A nanobody against SdhE, replacement by replacement

The target was SdhE from Hydrogenovibrio, an assembly factor that helps attach FAD to succinate dehydrogenase. The binding site lay along its C-terminal helix and the short tail beyond, and extended onto neighbouring helices.

Target sequence: MYQLLTPTWQILTEELQRKALANACRRGNAETEVLLKPYVSQLKNEDERILFARLLEQEDQALFEWMMDEMQAPDEFRELIRNIRRHYLQVEGSF

Starting nanobody (VHH): QVQLQESGGGLVQAGGSLRLTCALSERSSSLVKLGWFRQPPGKEREFVASLGYTDGRTHYTDSVKGRFTISRDNAENTLYLQMNSLKTEDTAVYYCAAKLLQPGSPTRPQIYWGQGTQVTVSS

Co-folded model of the target and the binder:
Amino acid sequence: MYQLLTPTWQILTEELQRKALANACRRGNAETEVLLKPYVSQLKNEDERILFARLLEQEDQALFEWMMDEMQAPDEFRELIRNIRRHYLQVEGSF
Amino acid sequence: QVQLQESGGGLVQAGGSLRLTCALSERSSSLVKLGWFRQPPGKEREFVASLGYTDGRTHYTDSVKGRFTISRDNAENTLYLQMNSLKTEDTAVYYCAAKLLQPGSPTRPQIYWGQGTQVTVSS
């Protein structure tokens, strides 16, 4: 289980926060990482990075199930998960 | 389930303009991309243009760049294709398409199609 939002988090630069998040996207399955890791670059501000960090602190099995269907996720994460999935599918150049 | 309905097709002279409209039956938080495809006579359906639902990024096939513009109106839940400087080779049935998130398959989209609208460009 990842612990990202420790007292150290507040003193990290934006660059170091992004590196910690990218590292925490490495889970026990490739599908979760392939969806999560590209999204780190889309986090625009501290509040978004904190919410993403809270998502990454969740248990691997729960996170996997939510990535399959965001309606299974707690309300606070549902829009974030939808945006993660959308970003993955939007990156294709044409359609 | 989202449904798509195209309109605005017709007969136009080469060099002319035409605006296609695609009405979506509902808004969906699952939308990923909207797009236009076309099927010329005797040929397979081919990509024309796309619009990212949240990032607004557009893509165009090379043969229409600078002549066609894809856009949408969120208030009217409508997708447009503005076609300028039309050529006879633009003659085709034009289809709008919507790419959506698919439950149970986070890396595979669900794609919905309209019925098509005929565009005929005469010389």

All structures and effects on binding described here were computed, so they are plausible estimates and not measurements. Residues are numbered sequentially along each chain, without an antibody numbering scheme.

In the starting model, the nanobody's CDR1 and CDR2 loops lay against target R82, R86, L89 and Q90 on the helix. Target F95, at the end of the tail, rested among binder K33, F37, F47, A97, K99 and I111, while CDR3 reached past target R85 to M67 and M68. Each round modified the best design so far, called the reference, and was compared with it.

Round 1 tried S50->R + G104->T, and predicted affinity was far lower. In the reference, S50 in CDR2 hydrogen-bonded to the backbone of target S94, and G104 in CDR3 made a backbone-to-backbone hydrogen bond with target M68. The variant could not be placed reliably on the target, so its contacts were unknown. Both replacements added bulk where the chains came close, and either may have caused crowding. The starting design remained the reference.

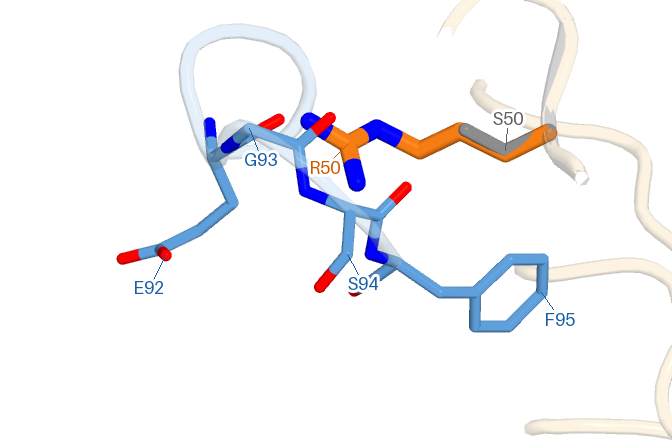
S50->R laid onto the earlier pose near target E92, G93, S94 and F95, with the old side chain gray, the new one orange and target residues blue. Only one of the repeated predictions is pictured each time, with dashes for its possible hydrogen bonds; some don't hold up in repeat predictions, and the text doesn't count them.

In round 2, V32->L + D55->E was predicted to be severely damaging and was dropped. V32 in CDR1 had nestled against target R86, L89 and Q90, whereas D55 in CDR2 only grazed Q90. No trustworthy arrangement of the new complex emerged. The closely surrounded valine was the likelier source of trouble, since leucine is longer and branches differently, but the pair did not isolate it.

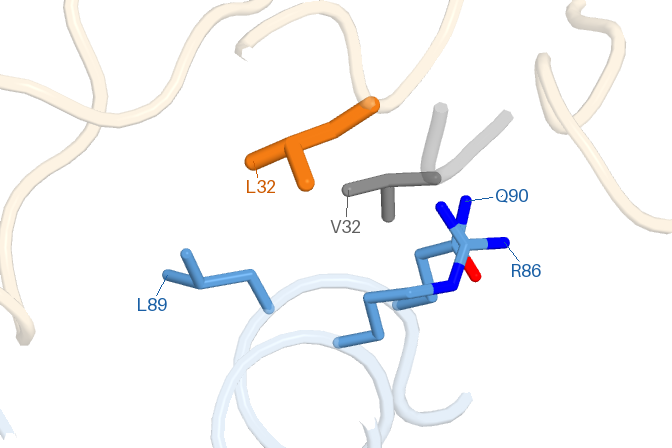
V32->L beside target R86, L89 and Q90.

Round 3 made P103->T, which was predicted to stabilize the complex. The CDR3 proline had only brushed target M68 and R85, while threonine settled against target D69. Further along the loop, binder P106 gained contact with target E31, and binder T107 hydrogen-bonded to the same glutamate. Proline restricts the backbone, so removing it may have let the loop fit the surface better. This variant became the reference.

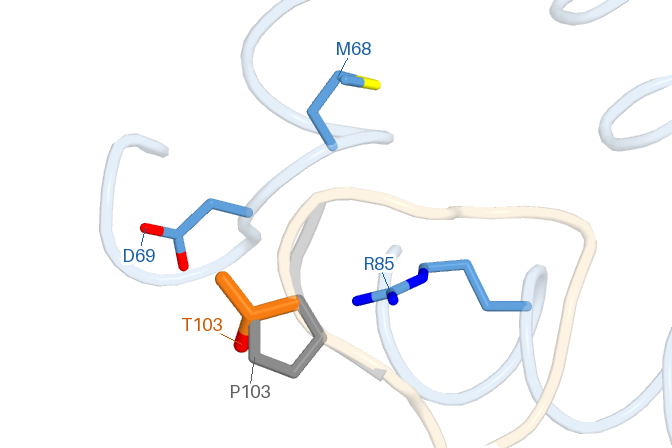
P103->T with target M68, D69 and R85.

With L101->G in round 4, predicted affinity fell sharply. The CDR3 leucine had rested against target R82 and R85, and without it the binding position was uncertain. Arginine has a stretch of nonpolar carbons below its charged tip, which a leucine can cover. Glycine offers no such surface and also loosens the backbone, either of which could explain the loss. L101 stayed.

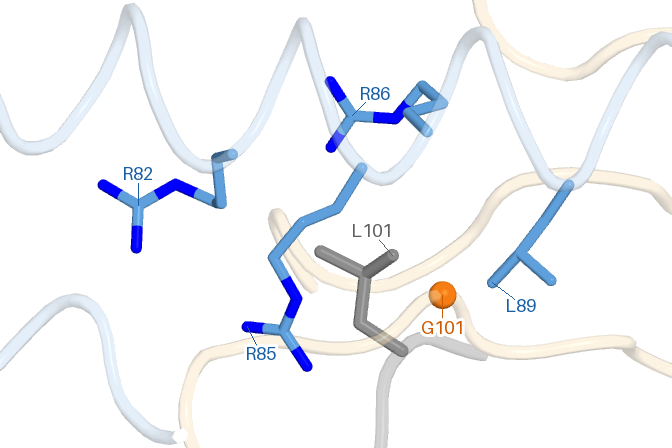
L101->G laid onto the earlier pose, with target R82, R85, R86 and L89.

Round 5 introduced G104->I, predicted to destabilize the complex greatly. Glycine had allowed CDR3 to bond directly to the backbone of target M68, and the isoleucine variant gave no dependable model of binding. Like the threonine in round 1, isoleucine branches next to the backbone. Such a side chain may obstruct the close approach or prevent a turn that glycine makes easily. The glycine was retained.

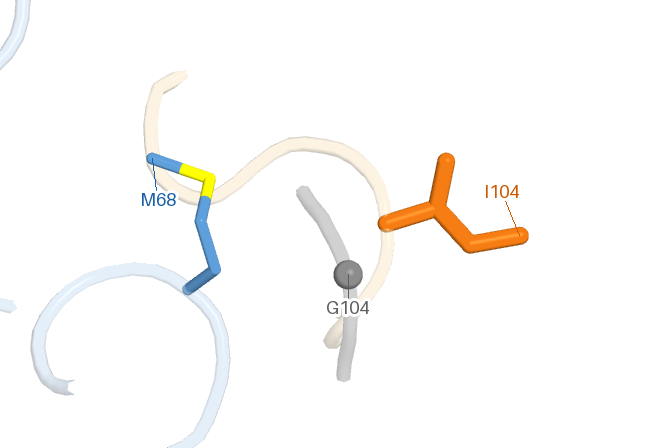
G104->I next to target M68.

In round 6, L34->F was predicted to be tolerated, with essentially no change in affinity. Leucine at this CDR1 position made only marginal contact with target F95, and so did phenylalanine. The added ring apparently found no useful aromatic pairing with the target, and the reference was unchanged.

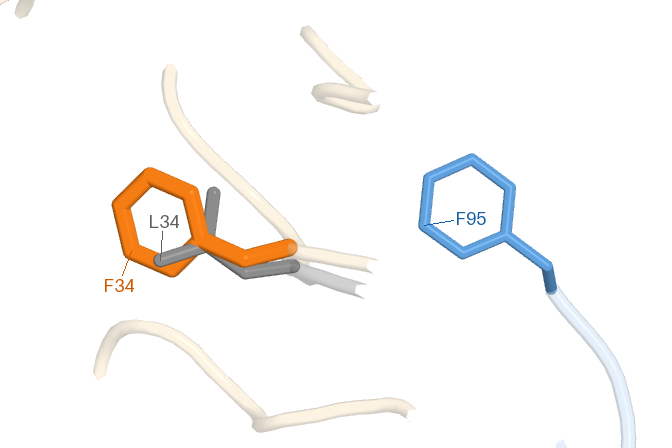
L34->F near target F95.

Round 7 tested G52->Y, and predicted affinity was higher. The CDR2 glycine had scarcely reached target Q90, whereas tyrosine lay against it. New contacts also formed between binder S50 and target F95, binder Y53 and target R86, and binder K99 and target L89. This glycine seems to have bordered unused space that a broad ring could fill. Y52 was carried forward.

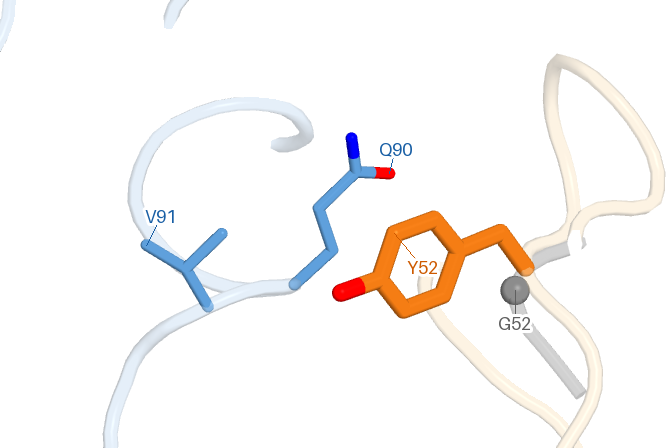
G52->Y with target Q90 and V91.

The pair T54->E + P109->G, in round 8, was predicted to be advantageous. By then T54 in CDR2 was only in light contact with target R86 and Q90. The longer glutamate lay against target H87 and Q90 and hydrogen-bonded to both, as suits a carboxylate facing side chains that can donate hydrogen bonds. In CDR3, glycine gave up most of proline's contact with target L89.

Elsewhere, binder Y52 gained a hydrogen bond to the backbone of target Q90, while binder S50 and P106 lost contact with target F95 and L35, respectively. The glutamate's bonds offered an appealing explanation, but a freer CDR3 might also have helped, and neither replacement was tested alone. Both entered the reference.

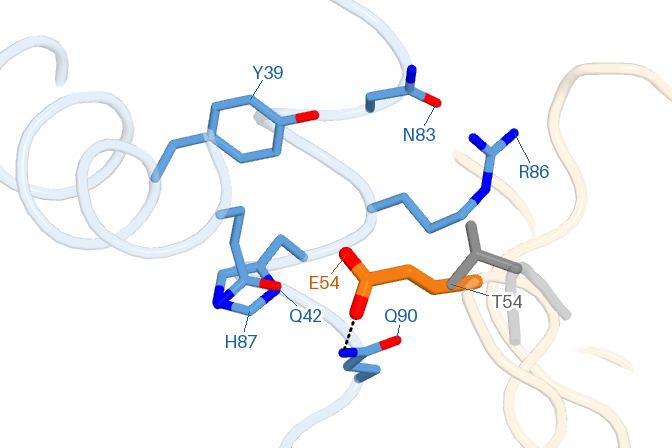
T54->E among target Y39, Q42, N83, R86, H87 and Q90.

Round 9 made L31->I and left predicted affinity about the same. This CDR1 residue hydrogen-bonded to target R86 through its own backbone, which isoleucine did too. A swap between similarly sized side chains would be expected to spare such a bond. Binder K99 gained a hydrogen bond to the backbone of target E92 without evident benefit, and the reference kept L31.

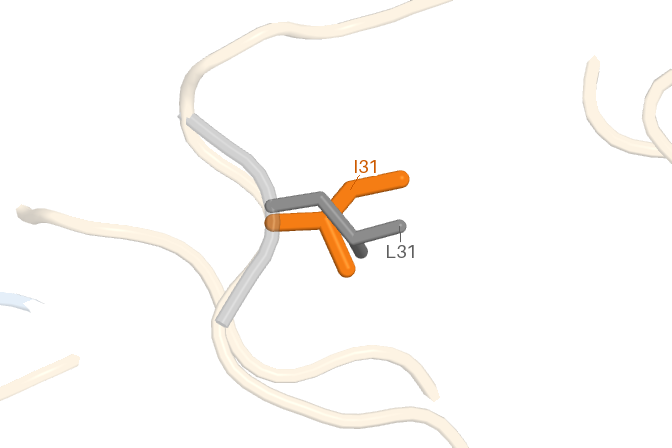
L31->I, with no target residue close enough to be drawn.

Round 10 brought V32->N, which was predicted to be highly damaging. Valine had supplied a compact nonpolar surface against target R86, L89 and Q90, and the variant had no convincing placement. Asparagine is not much larger, but its amide needs hydrogen-bond partners and is probably costly to bury beside target L89. The replacement was discarded.

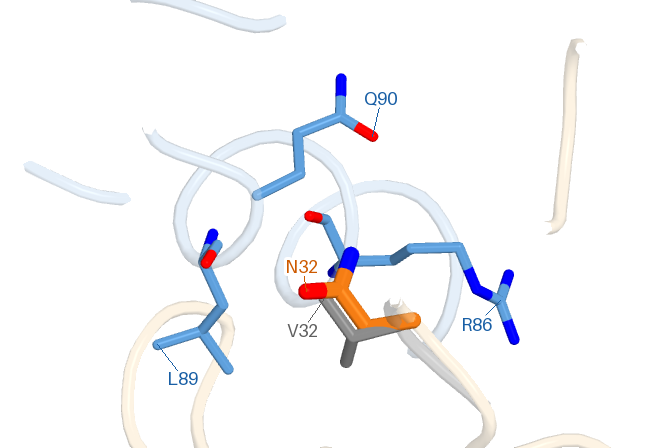
V32->N laid onto the earlier pose, with target R86, L89 and Q90.

For L34->R + I111->L in round 11, predicted affinity was lower. Position 34 still only skimmed target F95, leucine at CDR3 position 111 leaned on that ring as isoleucine had, and binder S50 regained contact with it. These contacts did not explain the decline. A charge at a possibly inward-facing position or altered branching beside the ring could have been responsible. Neither replacement was kept.

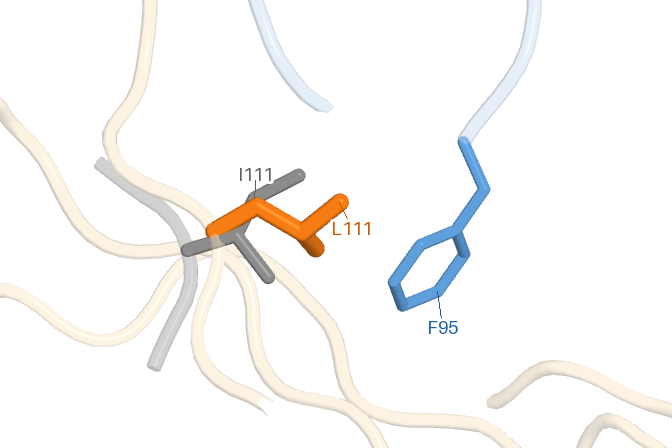
I111->L beside target F95.

Round 12 tried L31->Y, predicted to destabilize the complex. The backbone hydrogen bond to target R86 survived, but binder Y52 lost its bond to the backbone of target Q90, and binder E54 no longer lay snugly against that glutamine. Since isoleucine had been tolerated here, the larger ring may have disturbed the neighbouring CDR2. The reference stood.

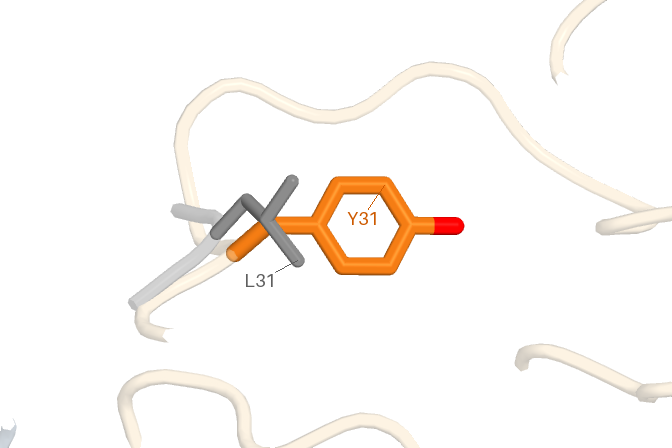
L31->Y, with no target residue within drawing range.

In round 13, V32->P gave a much lower predicted affinity. The valine's fit against target R86, L89 and Q90 gave way to a complex that could not be modelled with any certainty. Proline is nonpolar, but it constrains the backbone and removes its amide hydrogen. Together with the earlier variants, this suggested that position 32 depended on valine's shape as well as its nonpolar character. V32 remained.

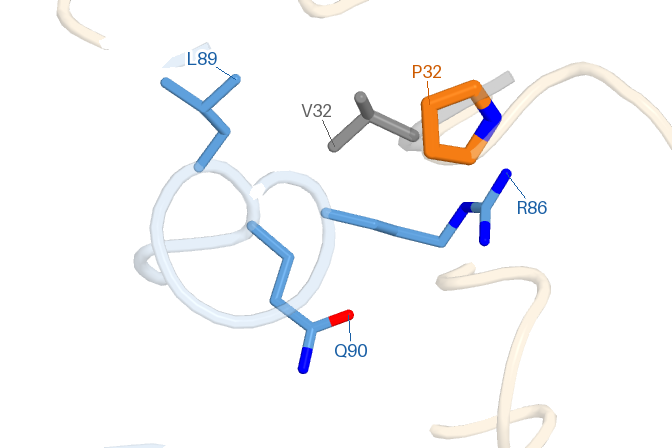
V32->P laid onto the earlier pose, near target R86, L89 and Q90.

Round 14 introduced G109->M, which was predicted to be damaging. Methionine made firm contact with target L89, which glycine had hardly met, but the nanobody shifted on the target. Binder Y52 gained contact with target R86 and L89, and binder S50 with target F95. Meanwhile, binder S29 and L31 lost their backbone hydrogen bonds to target R86, and S29 parted from target R82. The new contacts apparently did not repay the loss of CDR1 anchoring, and G109 was retained.

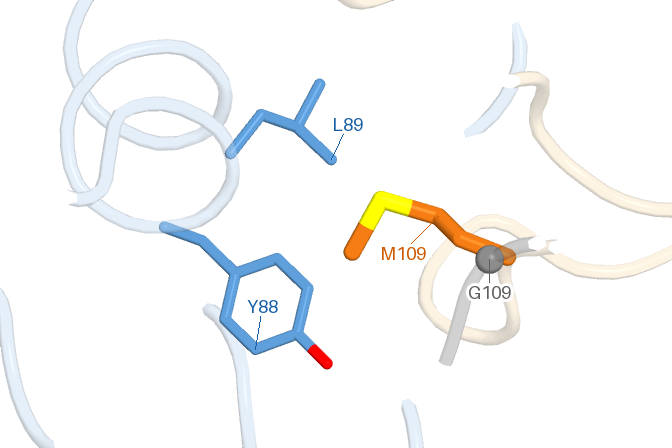
G109->M with target Y88 and L89, the old binder laid onto the new pose.

Round 15 reversed a charge with R108->E, and predicted affinity rose. The CDR3 arginine had sat at the edge of target L89, and glutamate made only glancing contact with target R85 and L89. Binder Y52 gained contact with target V91, and binder K99 exchanged its hydrogen bond to the backbone of target F95 for bonds to the backbones of E92 and S94. Charges act at a distance, so an acidic residue may have suited the arginine-rich helix even without a direct salt bridge. E108 joined the reference.

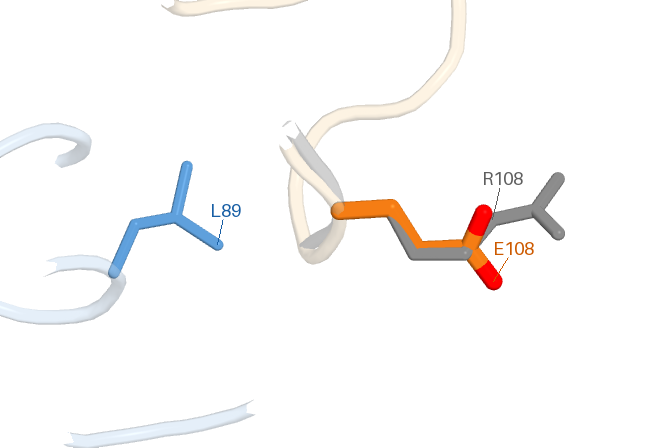
R108->E near target L89.

The replacement L34->H in round 16 was predicted to be roughly neutral. Histidine, like leucine and phenylalanine before it, stayed at the fringe of target F95. The position seemed to contribute little directly to the interface, and the leucine was left in place.

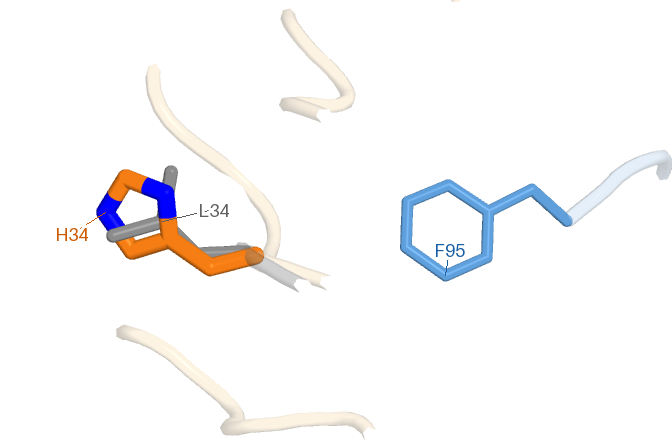
L34->H near target F95.

With S29->I in round 17, predicted affinity was lower. The CDR1 residue kept both its contact with target R82 and its backbone hydrogen bond to R86. Further away, binder K33 lost its bond to the backbone of target F95 as binder K99 gained one, and K99 drew away from target L89. Binder E54 traded close packing with target Q90 for a backbone hydrogen bond, and binder P106 regained target L35. These mixed changes gave no clear cause, though small, polar serine may be the better neighbour for the arginines. S29 stayed.

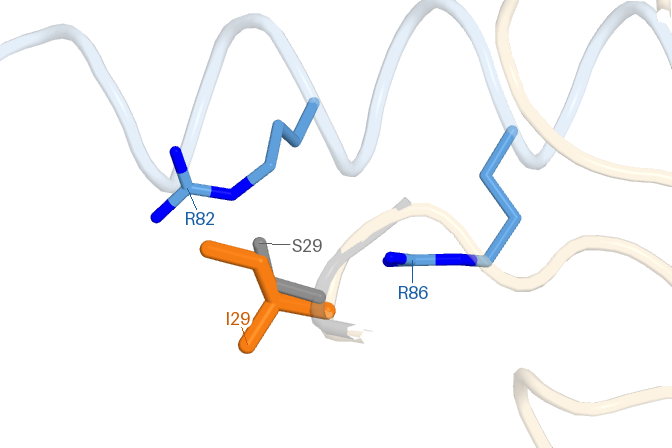
S29->I beside target R82 and R86.

Round 18 combined G109->S + I111->S and was predicted to destabilize the complex severely. I111 had pressed against target S94 and F95, but serine hardly reached the ring. Binder K33 lost its bond to the F95 backbone, and binder Y52 and K99 lost contact with target V91 and L89, respectively. S109 did meet target L89, and the backbone of binder P106 bonded to target R85. Uncovering F95 was a plausible cause, although position 109 could have shared the blame. The pair was not adopted.

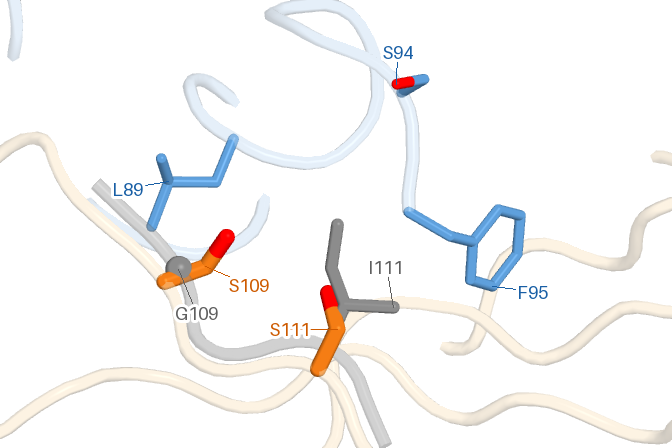
G109->S + I111->S with target L89, S94 and F95.

The best design overall was the reference established in round 15, carrying G52->Y + T54->E + P103->T + R108->E + P109->G. Its predicted affinity was far higher than that of the starting nanobody, and its interface was modelled with confidence.

Final nanobody: QVQLQESGGGLVQAGGSLRLTCALSERSSSLVKLGWFRQPPGKEREFVASLYYEDGRTHYTDSVKGRFTISRDNAENTLYLQMNSLKTEDTAVYYCAAKLLQTGSPTEGQIYWGQGTQVTVSS

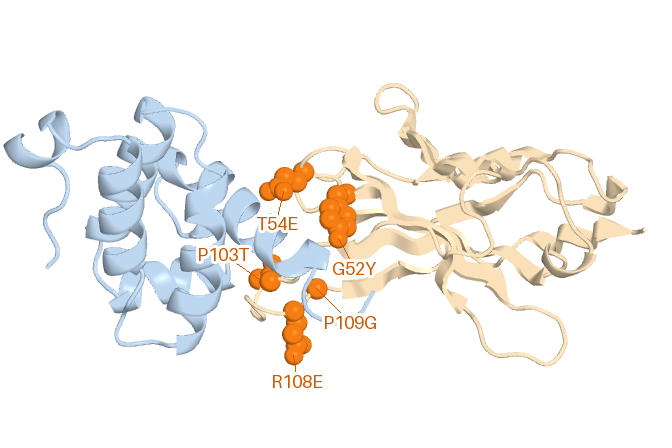
The whole final complex, with the target pale blue, the binder pale orange and side chains that differ from the start as orange spheres.

The predictions favored a binder that held SdhE's terminal helix and enclosed its tail. Along the helix, they favored compact valine at binder position 32, leucine at 101 against target R82 and R85, and tyrosine at 52 over target Q90 and V91, with the backbones of binder S29 and L31 bonded to target R86. Glutamate suited position 108 near the target's arginines, and glutamate at 54, bonded to target H87 and Q90, was favored together with glycine at 109. At the tail, binder F37, A97 and I111 gave target F95 nonpolar surroundings, while binder K33 and K99 bonded to the target backbone, though of these only I111 was varied. Beside target M68 and D69, the preferred CDR3 had threonine at 103 and glycine at 104, with T107 reaching target E31.

The predictions argued most strongly against replacing binder V32, stripping the side chain from L101 or putting a branched residue at 104. They also disfavored an aromatic ring at 31, isoleucine at 29, methionine at 109 and, very markedly, paired serines at 109 and 111. Added bulk was favored where it appeared to fill free space while leaving the backbone bonds to target R86 and M68 intact.